The target is a HEAT repeat domain-containing protein from Morganellaceae.

Target sequence: MKKTIVENLVKLTYGSNNDVKIAAINALGDYKCSIEQQDAIERLLVLCNDYNREIAVASIYSLSKLAKFFYGDLT

The binder is a nanobody, starting from this sequence: QLQLVESGGGLVQAGGSMRLSCAASGSISGYAMGWHRQAPGKQRELVAAINILGTKYDDSVKGRFTISRDNTKNTVYLQMNSLKVEDTAVYYCARAFTRSSDDAYWGQGTQVTVSS

A model of the two together, with the target as the first chain:
């Protein structure tokens, strides 16, 4: 079964390499289809409170982008 | 393979109410869901969407339509109140609300006809 791009990005946020993790977080925020998968949103919500400041900040921005898309124009 | 089946459509007088149901053959709890419609001669358009962040409506239906879901029944609903002739369309349930989704599934549609 082919996994979605969003599913793969979420999986990368569970890795131990913080550079890869932050890249995946940023990609989730830039990819509008992320708003359709609830596990992506739930993961970003958890990561907003991460102890690592850079991960938390990236997660806040990515979640903000997706929320603006959801409440704005969905086309 | 996920299947979505819409029901509850039919003929209704303007000003009336109707509730559409979308039964999923599998779990939809991990996914955003949407209702779309296609009126004669028009493109399919998003009517309402629901995800963990909340609900979103097209401006033409705000205050009249309500999307909801019951994940224990794998079912999504669209409550339509104060119906107008302009709401006449085929209504589709989808496990996606963007056109570029990798994992979109669509139902077969249910006809809603609003008579004056």
């Amino acid at each position: 079964m082919k996994k979605t791009i969003v599913e793969n990005l979420v999986k990368l946020t569970y890795g131990s390499n913080n550079d890869v993790k932050i890249a995946a977080i940023n990609a989730l925020g830039d990819y509008k289809c992320s708003i359709e998968q609830q596990d992506a949103i739930e993961r970003l919500l958890v990561l907003c409170n991460d102890y690592n400041r850079e991960i938390a900040v990236a997660s806040i921005y990515s979640l903000s982008k997706l929320a603006k898309f959801f409440y704005g124009d969905l086309t | 393979q996920l299947q979505l089946v819409e029901s509850g459509g039919g003929l209704v007088q303007a000003g009336g109410s109707m509730r559409l149901s979308c039964a999923a053959s599998g779990s939809i709890s991990g996914y955003a869901m949407g209702w779309h419609r296609q009126a004669p001669g028009k493109q399919r358009e998003l009517v309402a969407a629901i995800n963990i962040l909340g609900t979103k409506y097209d401006d033409s239906v705000k205050g009249r339509f309500t999307i909801s879901r019951d994940n224990t029944k794998n079912t999504v609903y669209l409550q339509m109140n104060s119906l107008k002739v302009e709401d006449t369309a085929v209504y589709y349930c989808a496990r996606a609300f963007t056109r570029s989704s990798d994992d979109a599934y669509w139902g077969q549609g249910t006809q809603v006809t609003v008579s004056s």

The site is mostly helical. Target I35, I41, A67, F69, F70 and Y71, together with L74 in a loop, offer a largely nonpolar surface, while E36 and Q38 offer hydrogen bonds. All three binding loops of the nanobody, CDR1 to CDR3, take part. Numbering runs sequentially along each chain and follows no antibody scheme. The structures and outcomes described here are a model's predictions, not laboratory measurements. Each mutant is made from, and compared with, the incumbent, the best design so far.

The first mutant changes N to H at position 51, in CDR2, and the predicted effect is negative. Binder N51 hydrogen-bonds to the backbone of target I35 and rests against F70. The bulkier histidine ring may fit this spot poorly, but the mutant cannot be placed reliably on the target, so its contacts are unknown.

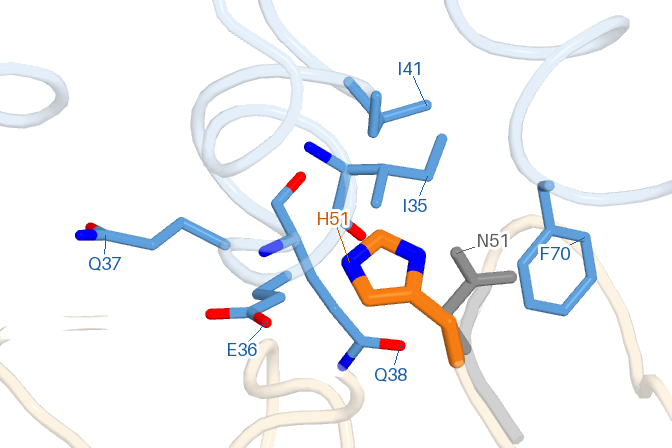
N to H at position 51, overlaid on the incumbent's pose, with the old side chain gray, the new one orange and target residues, including I35 and F70, blue. Here and below, any dashes link polar atoms that lie close in one sampled model; some don't hold up in repeat predictions, and the text doesn't count them.

With T to L at position 98, in CDR3, the mutant comes out ahead in the prediction and becomes the incumbent. Threonine touches target E36 and F69 and makes a side-chain hydrogen bond to E36. Leucine gives up that bond, keeps the one from its backbone, and extends the packing to target K32, C33, I35 and L74. The wider nonpolar contact appears to be worth more than the hydroxyl.

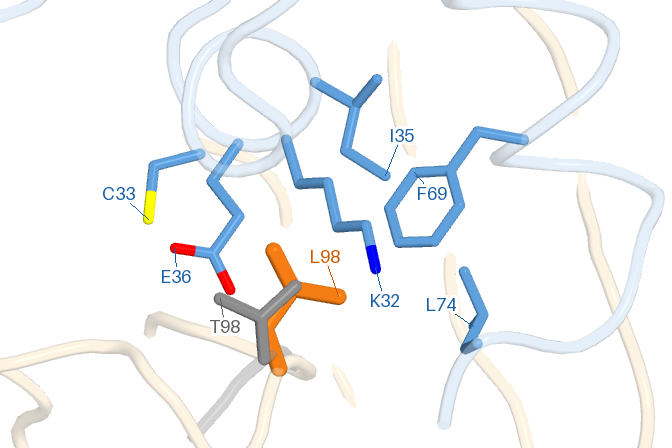
T to L at position 98, among target K32, C33, I35, E36, F69 and L74.

Changing A to S at position 32, in CDR1, has a strongly negative predicted effect. The alanine lies against target E36, and their backbones share a hydrogen bond. With serine, no dependable binding arrangement emerges. One plausible reading is that the added hydroxyl lacks either room or a partner so close to the target.

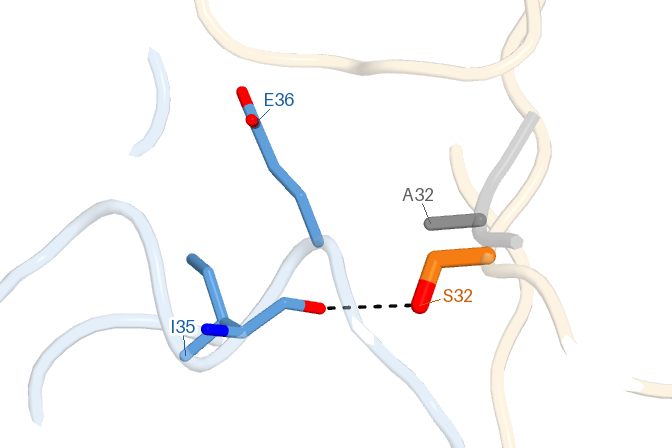
A to S at position 32, beside target I35 and E36.

For F to I at position 97, in CDR3, the predicted effect is positive, and the substitution is kept. Isoleucine retains the ring's contacts with target I35, E36 and F70 and the backbone hydrogen bond to E36, but no longer reaches L74. Elsewhere, binder K56 gains packing against target Y71. A compact, branched side chain may simply sit better here.

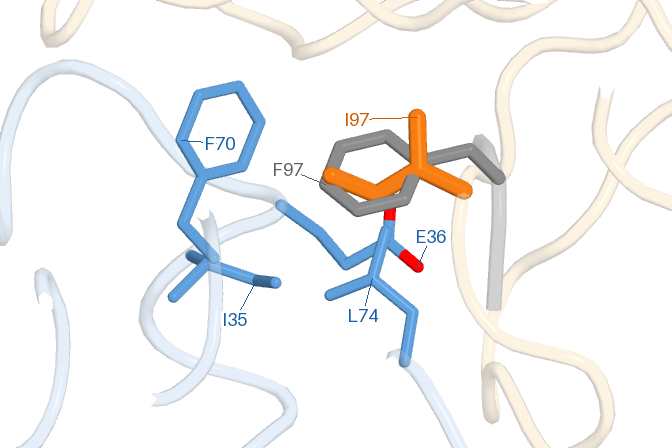
F to I at position 97, with target I35, E36, F70 and L74.

Substituting S to Q at position 29, in CDR1, leaves the prediction about level, and the incumbent stays. Both residues hydrogen-bond to target Q38 through their backbone, which probably explains why the side chain matters little.

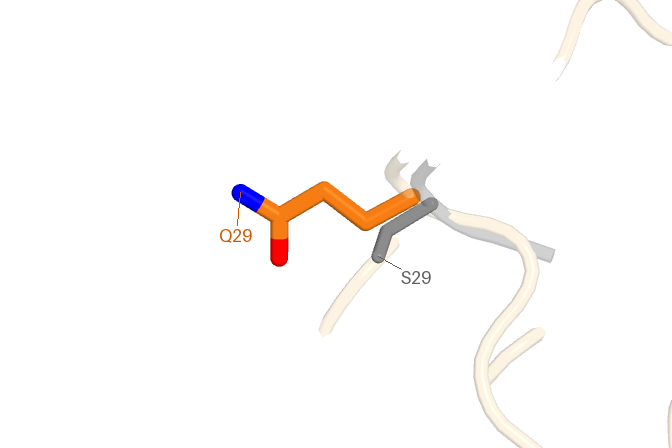
S to Q at position 29, with no target residue near enough to be drawn.

Next door, G to S at position 30 is neutral in the prediction and is not retained. The bond between this residue's backbone and that of target Q38 survives, suggesting that it does not depend on glycine's unusual flexibility.

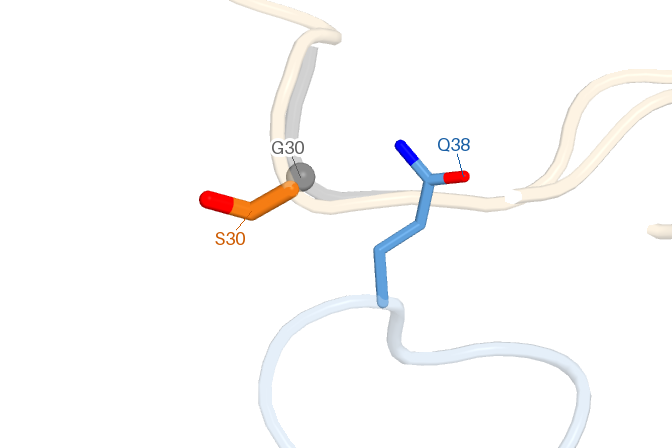
G to S at position 30, next to target Q38.

The mutant with G to Y at position 54, in CDR2, comes out far behind in the prediction. Glycine only grazes target F70 and Y71, and the tyrosine version has no trustworthy pose. Sparse contact need not mean spare room: the ring may collide with the target, or the loop may need a conformation that glycine adopts more easily.

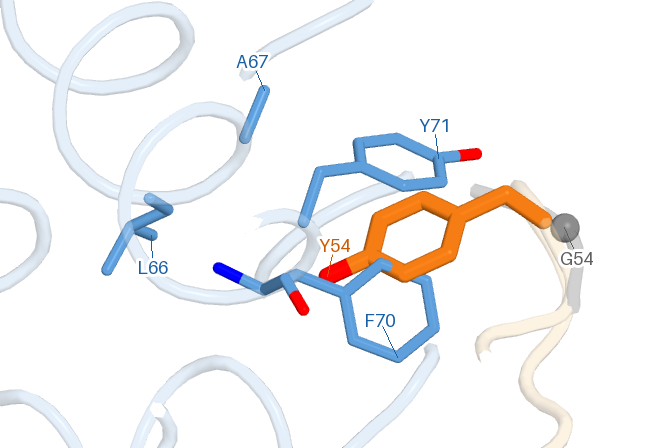
G to Y at position 54, overlaid on the incumbent's pose near target L66, A67, F70 and Y71.

Changing L to Y at position 98 gives a negative predicted effect. Tyrosine keeps the backbone bond to target E36 and touches K32, C33, I35 and L74, but the contact with F69 disappears, as does that between binder L53 and target A67. The long, flat ring seems to fit less well than leucine, with consequences reaching into another loop.

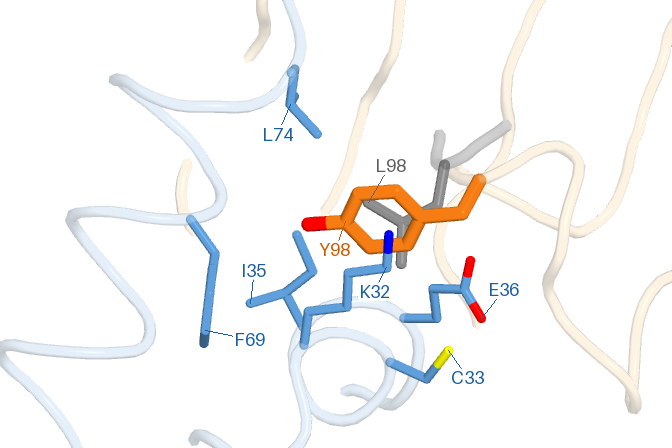
L to Y at position 98, among target K32, C33, I35, E36, F69 and L74.

With D to E at position 102, in CDR3, the mutant comes out ahead in the prediction and takes over as incumbent. Aspartate hydrogen-bonds to target Y31. Glutamate does so too, adds a bond to the backbone of target I5, and lies against T4, I5, Y31 and C33. One more methylene apparently brings the same charge within reach of new partners, outweighing a lost contact between binder K56 and target L74.

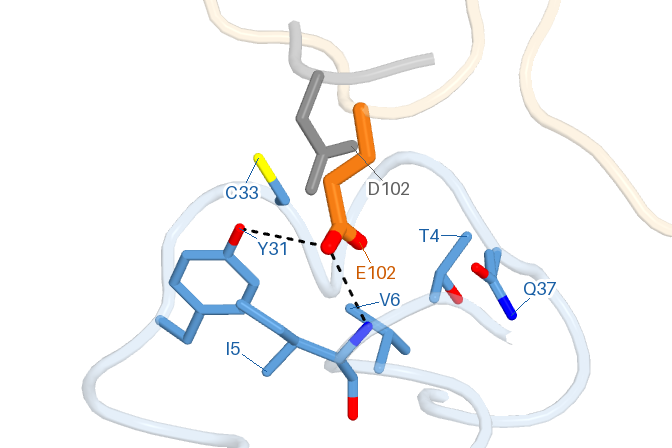
D to E at position 102, with target T4, I5, Y31 and C33.

The predicted effect of L to T at position 53, in CDR2, is strongly negative. Leucine nestles against target I41, A67 and F70 while its backbone bonds to Y71. The mutant cannot be positioned with confidence; threonine is presumably too short and too polar for this hydrophobic patch.

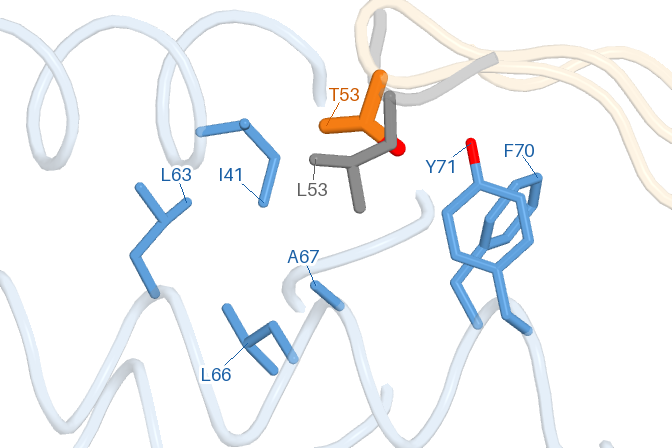
L to T at position 53, overlaid on the incumbent's pose near target I41, A67, F70 and Y71.

A mutant with L to K at position 53 also falls far behind in the prediction, again without a reliable pose. Lysine has length, but in leucine's place it would bring a charge among nonpolar groups. Together, the two substitutions suggest that this position needs hydrophobic bulk.

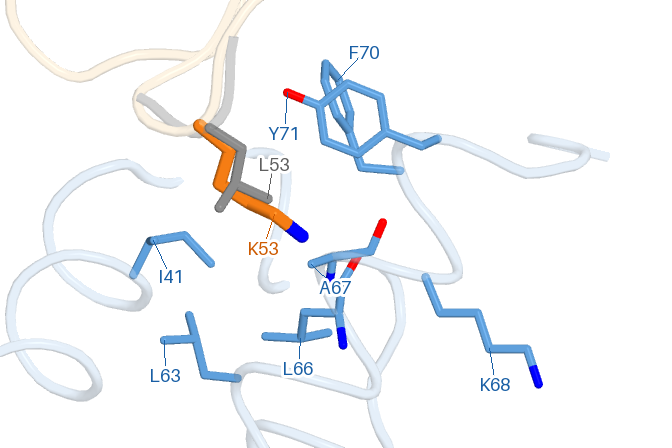
L to K at position 53, overlaid on the incumbent's pose near target I41, A67, F70 and Y71.

Changing L to N at position 98 puts the mutant far behind in the prediction. The backbone bond to target E36 remains, but all of leucine's packing is gone. Asparagine is close to leucine in size, so its polarity is the likely problem. Of the four residues seen here, the sizeable aliphatic one fares best.

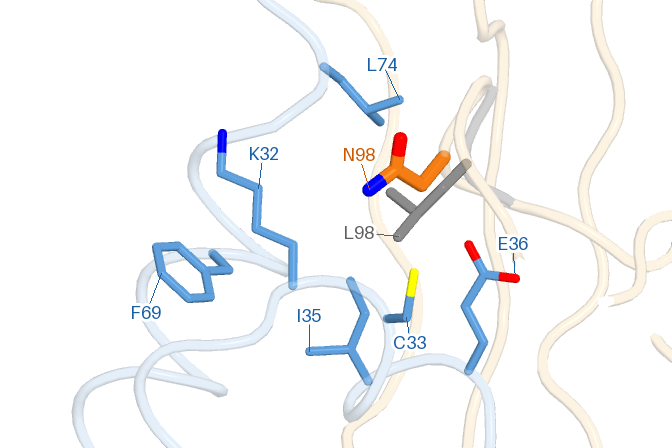
L to N at position 98, among target K32, C33, I35, E36, F69 and L74.

For N to S at position 51, the prediction is essentially unchanged, and asparagine stays. Serine still touches target F70 but loses the bond to the I35 backbone. Meanwhile, binder L53 gains contact with target I35, and binder K56 with target L74. Either the lost bond contributes little or the new packing offsets it.

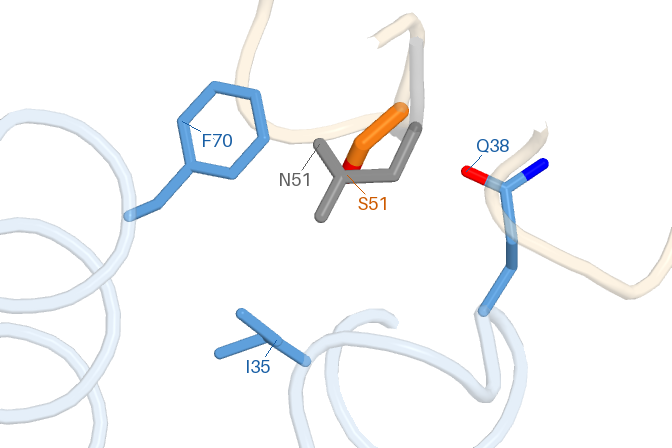
N to S at position 51, with target I35, Q38 and F70.

The substitution N to W at position 51 has a strongly negative predicted effect. Tryptophan spreads across target I35, I41, L66, A67 and F70, but the nanobody shifts. Although new contacts form elsewhere, binder G30 and A32 lose their backbone bonds to target Q38 and E36. The extra packing seems to come at the cost of CDR1's alignment. Taken with histidine and serine, this points to a size limit at position 51.

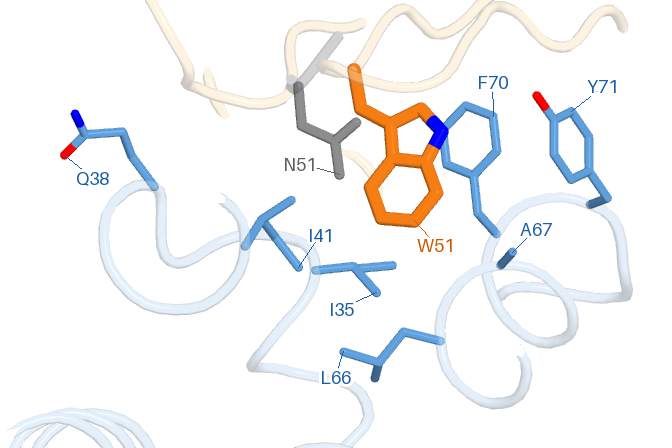
N to W at position 51, with target I35, I41, L66, A67 and F70.

Changing S to R at position 100, in CDR3, makes no appreciable predicted difference and is not carried forward. Either residue merely brushes target C33, and a new hydrogen bond from binder E102 to target T4 brings no evident benefit.

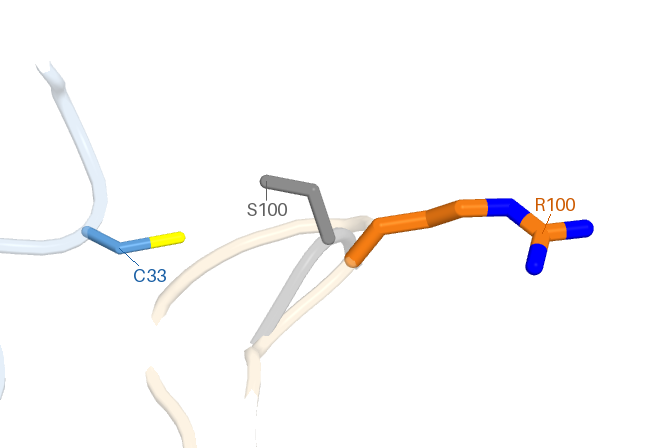
S to R at position 100, near target C33.

With I to L at position 52, in CDR2, the mutant comes out ahead in the prediction and becomes the incumbent. Both isomers contact target Q38, I41 and E42 and bond to Q38 through the backbone. Binder N51 gains contact with target I41, hinting at a closer fit, but the contacts do not otherwise explain the gain.

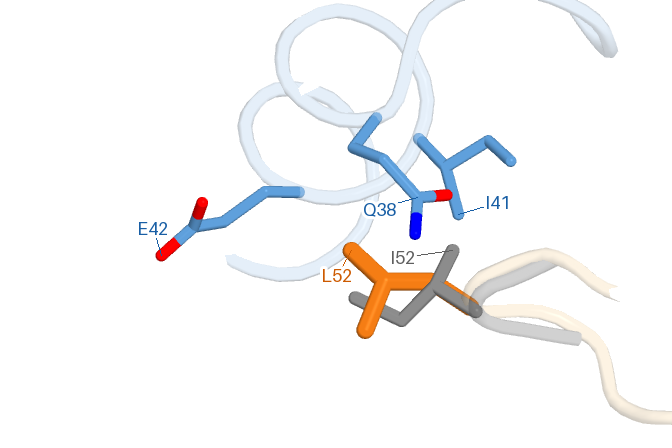
I to L at position 52, with target Q38, I41 and E42.

This last incumbent is the best design overall, combining T to L at position 98, F to I at position 97, D to E at position 102 and I to L at position 52. It comes out far ahead of the start in the prediction, with a confidently modelled interface.

Final sequence: QLQLVESGGGLVQAGGSMRLSCAASGSISGYAMGWHRQAPGKQRELVAAINLLGTKYDDSVKGRFTISRDNTKNTVYLQMNSLKVEDTAVYYCARAILRSSEDAYWGQGTQVTVSS

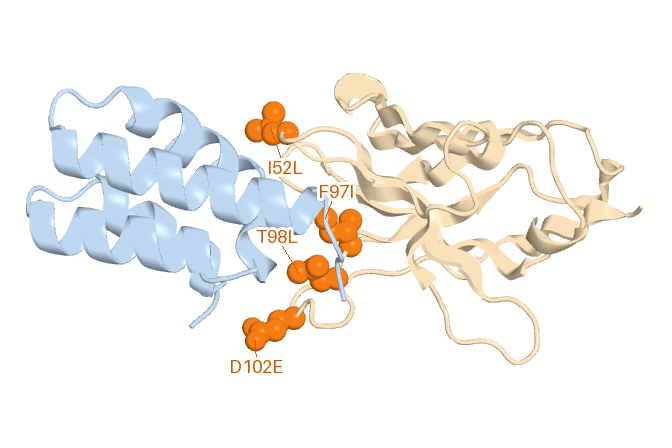
The final complex, with the target pale blue, the binder pale orange and the side chains that differ from the start as orange spheres.

Against this target, the predictions favor aliphatic side chains arranged around backbone hydrogen bonds. In CDR2, binder L52 and L53 cover target I41, with L53 extending to A67 and F70, while binder K56 bonds to the backbone of target F70, Y71 and G72. In CDR3, binder I97 and L98 cover target I35 and E36 and are preferred to the aromatic residues compared with them. Glutamate is favored over aspartate at position 102, although its contacts are not among the main ones in the final model. In CDR1, binder G30 and A32 pair with the backbone of target Q38 and E36.

The predictions also favor keeping the close approaches small: alanine at binder position 32, asparagine or serine at 51, and glycine at 54. Positions 29, 30 and 100 tolerate the substitutions tried. What the predictions disfavor is a polar or charged side chain at 53 or 98, a hydroxyl at 32, and a ring at 51 or 54, even one that adds contacts.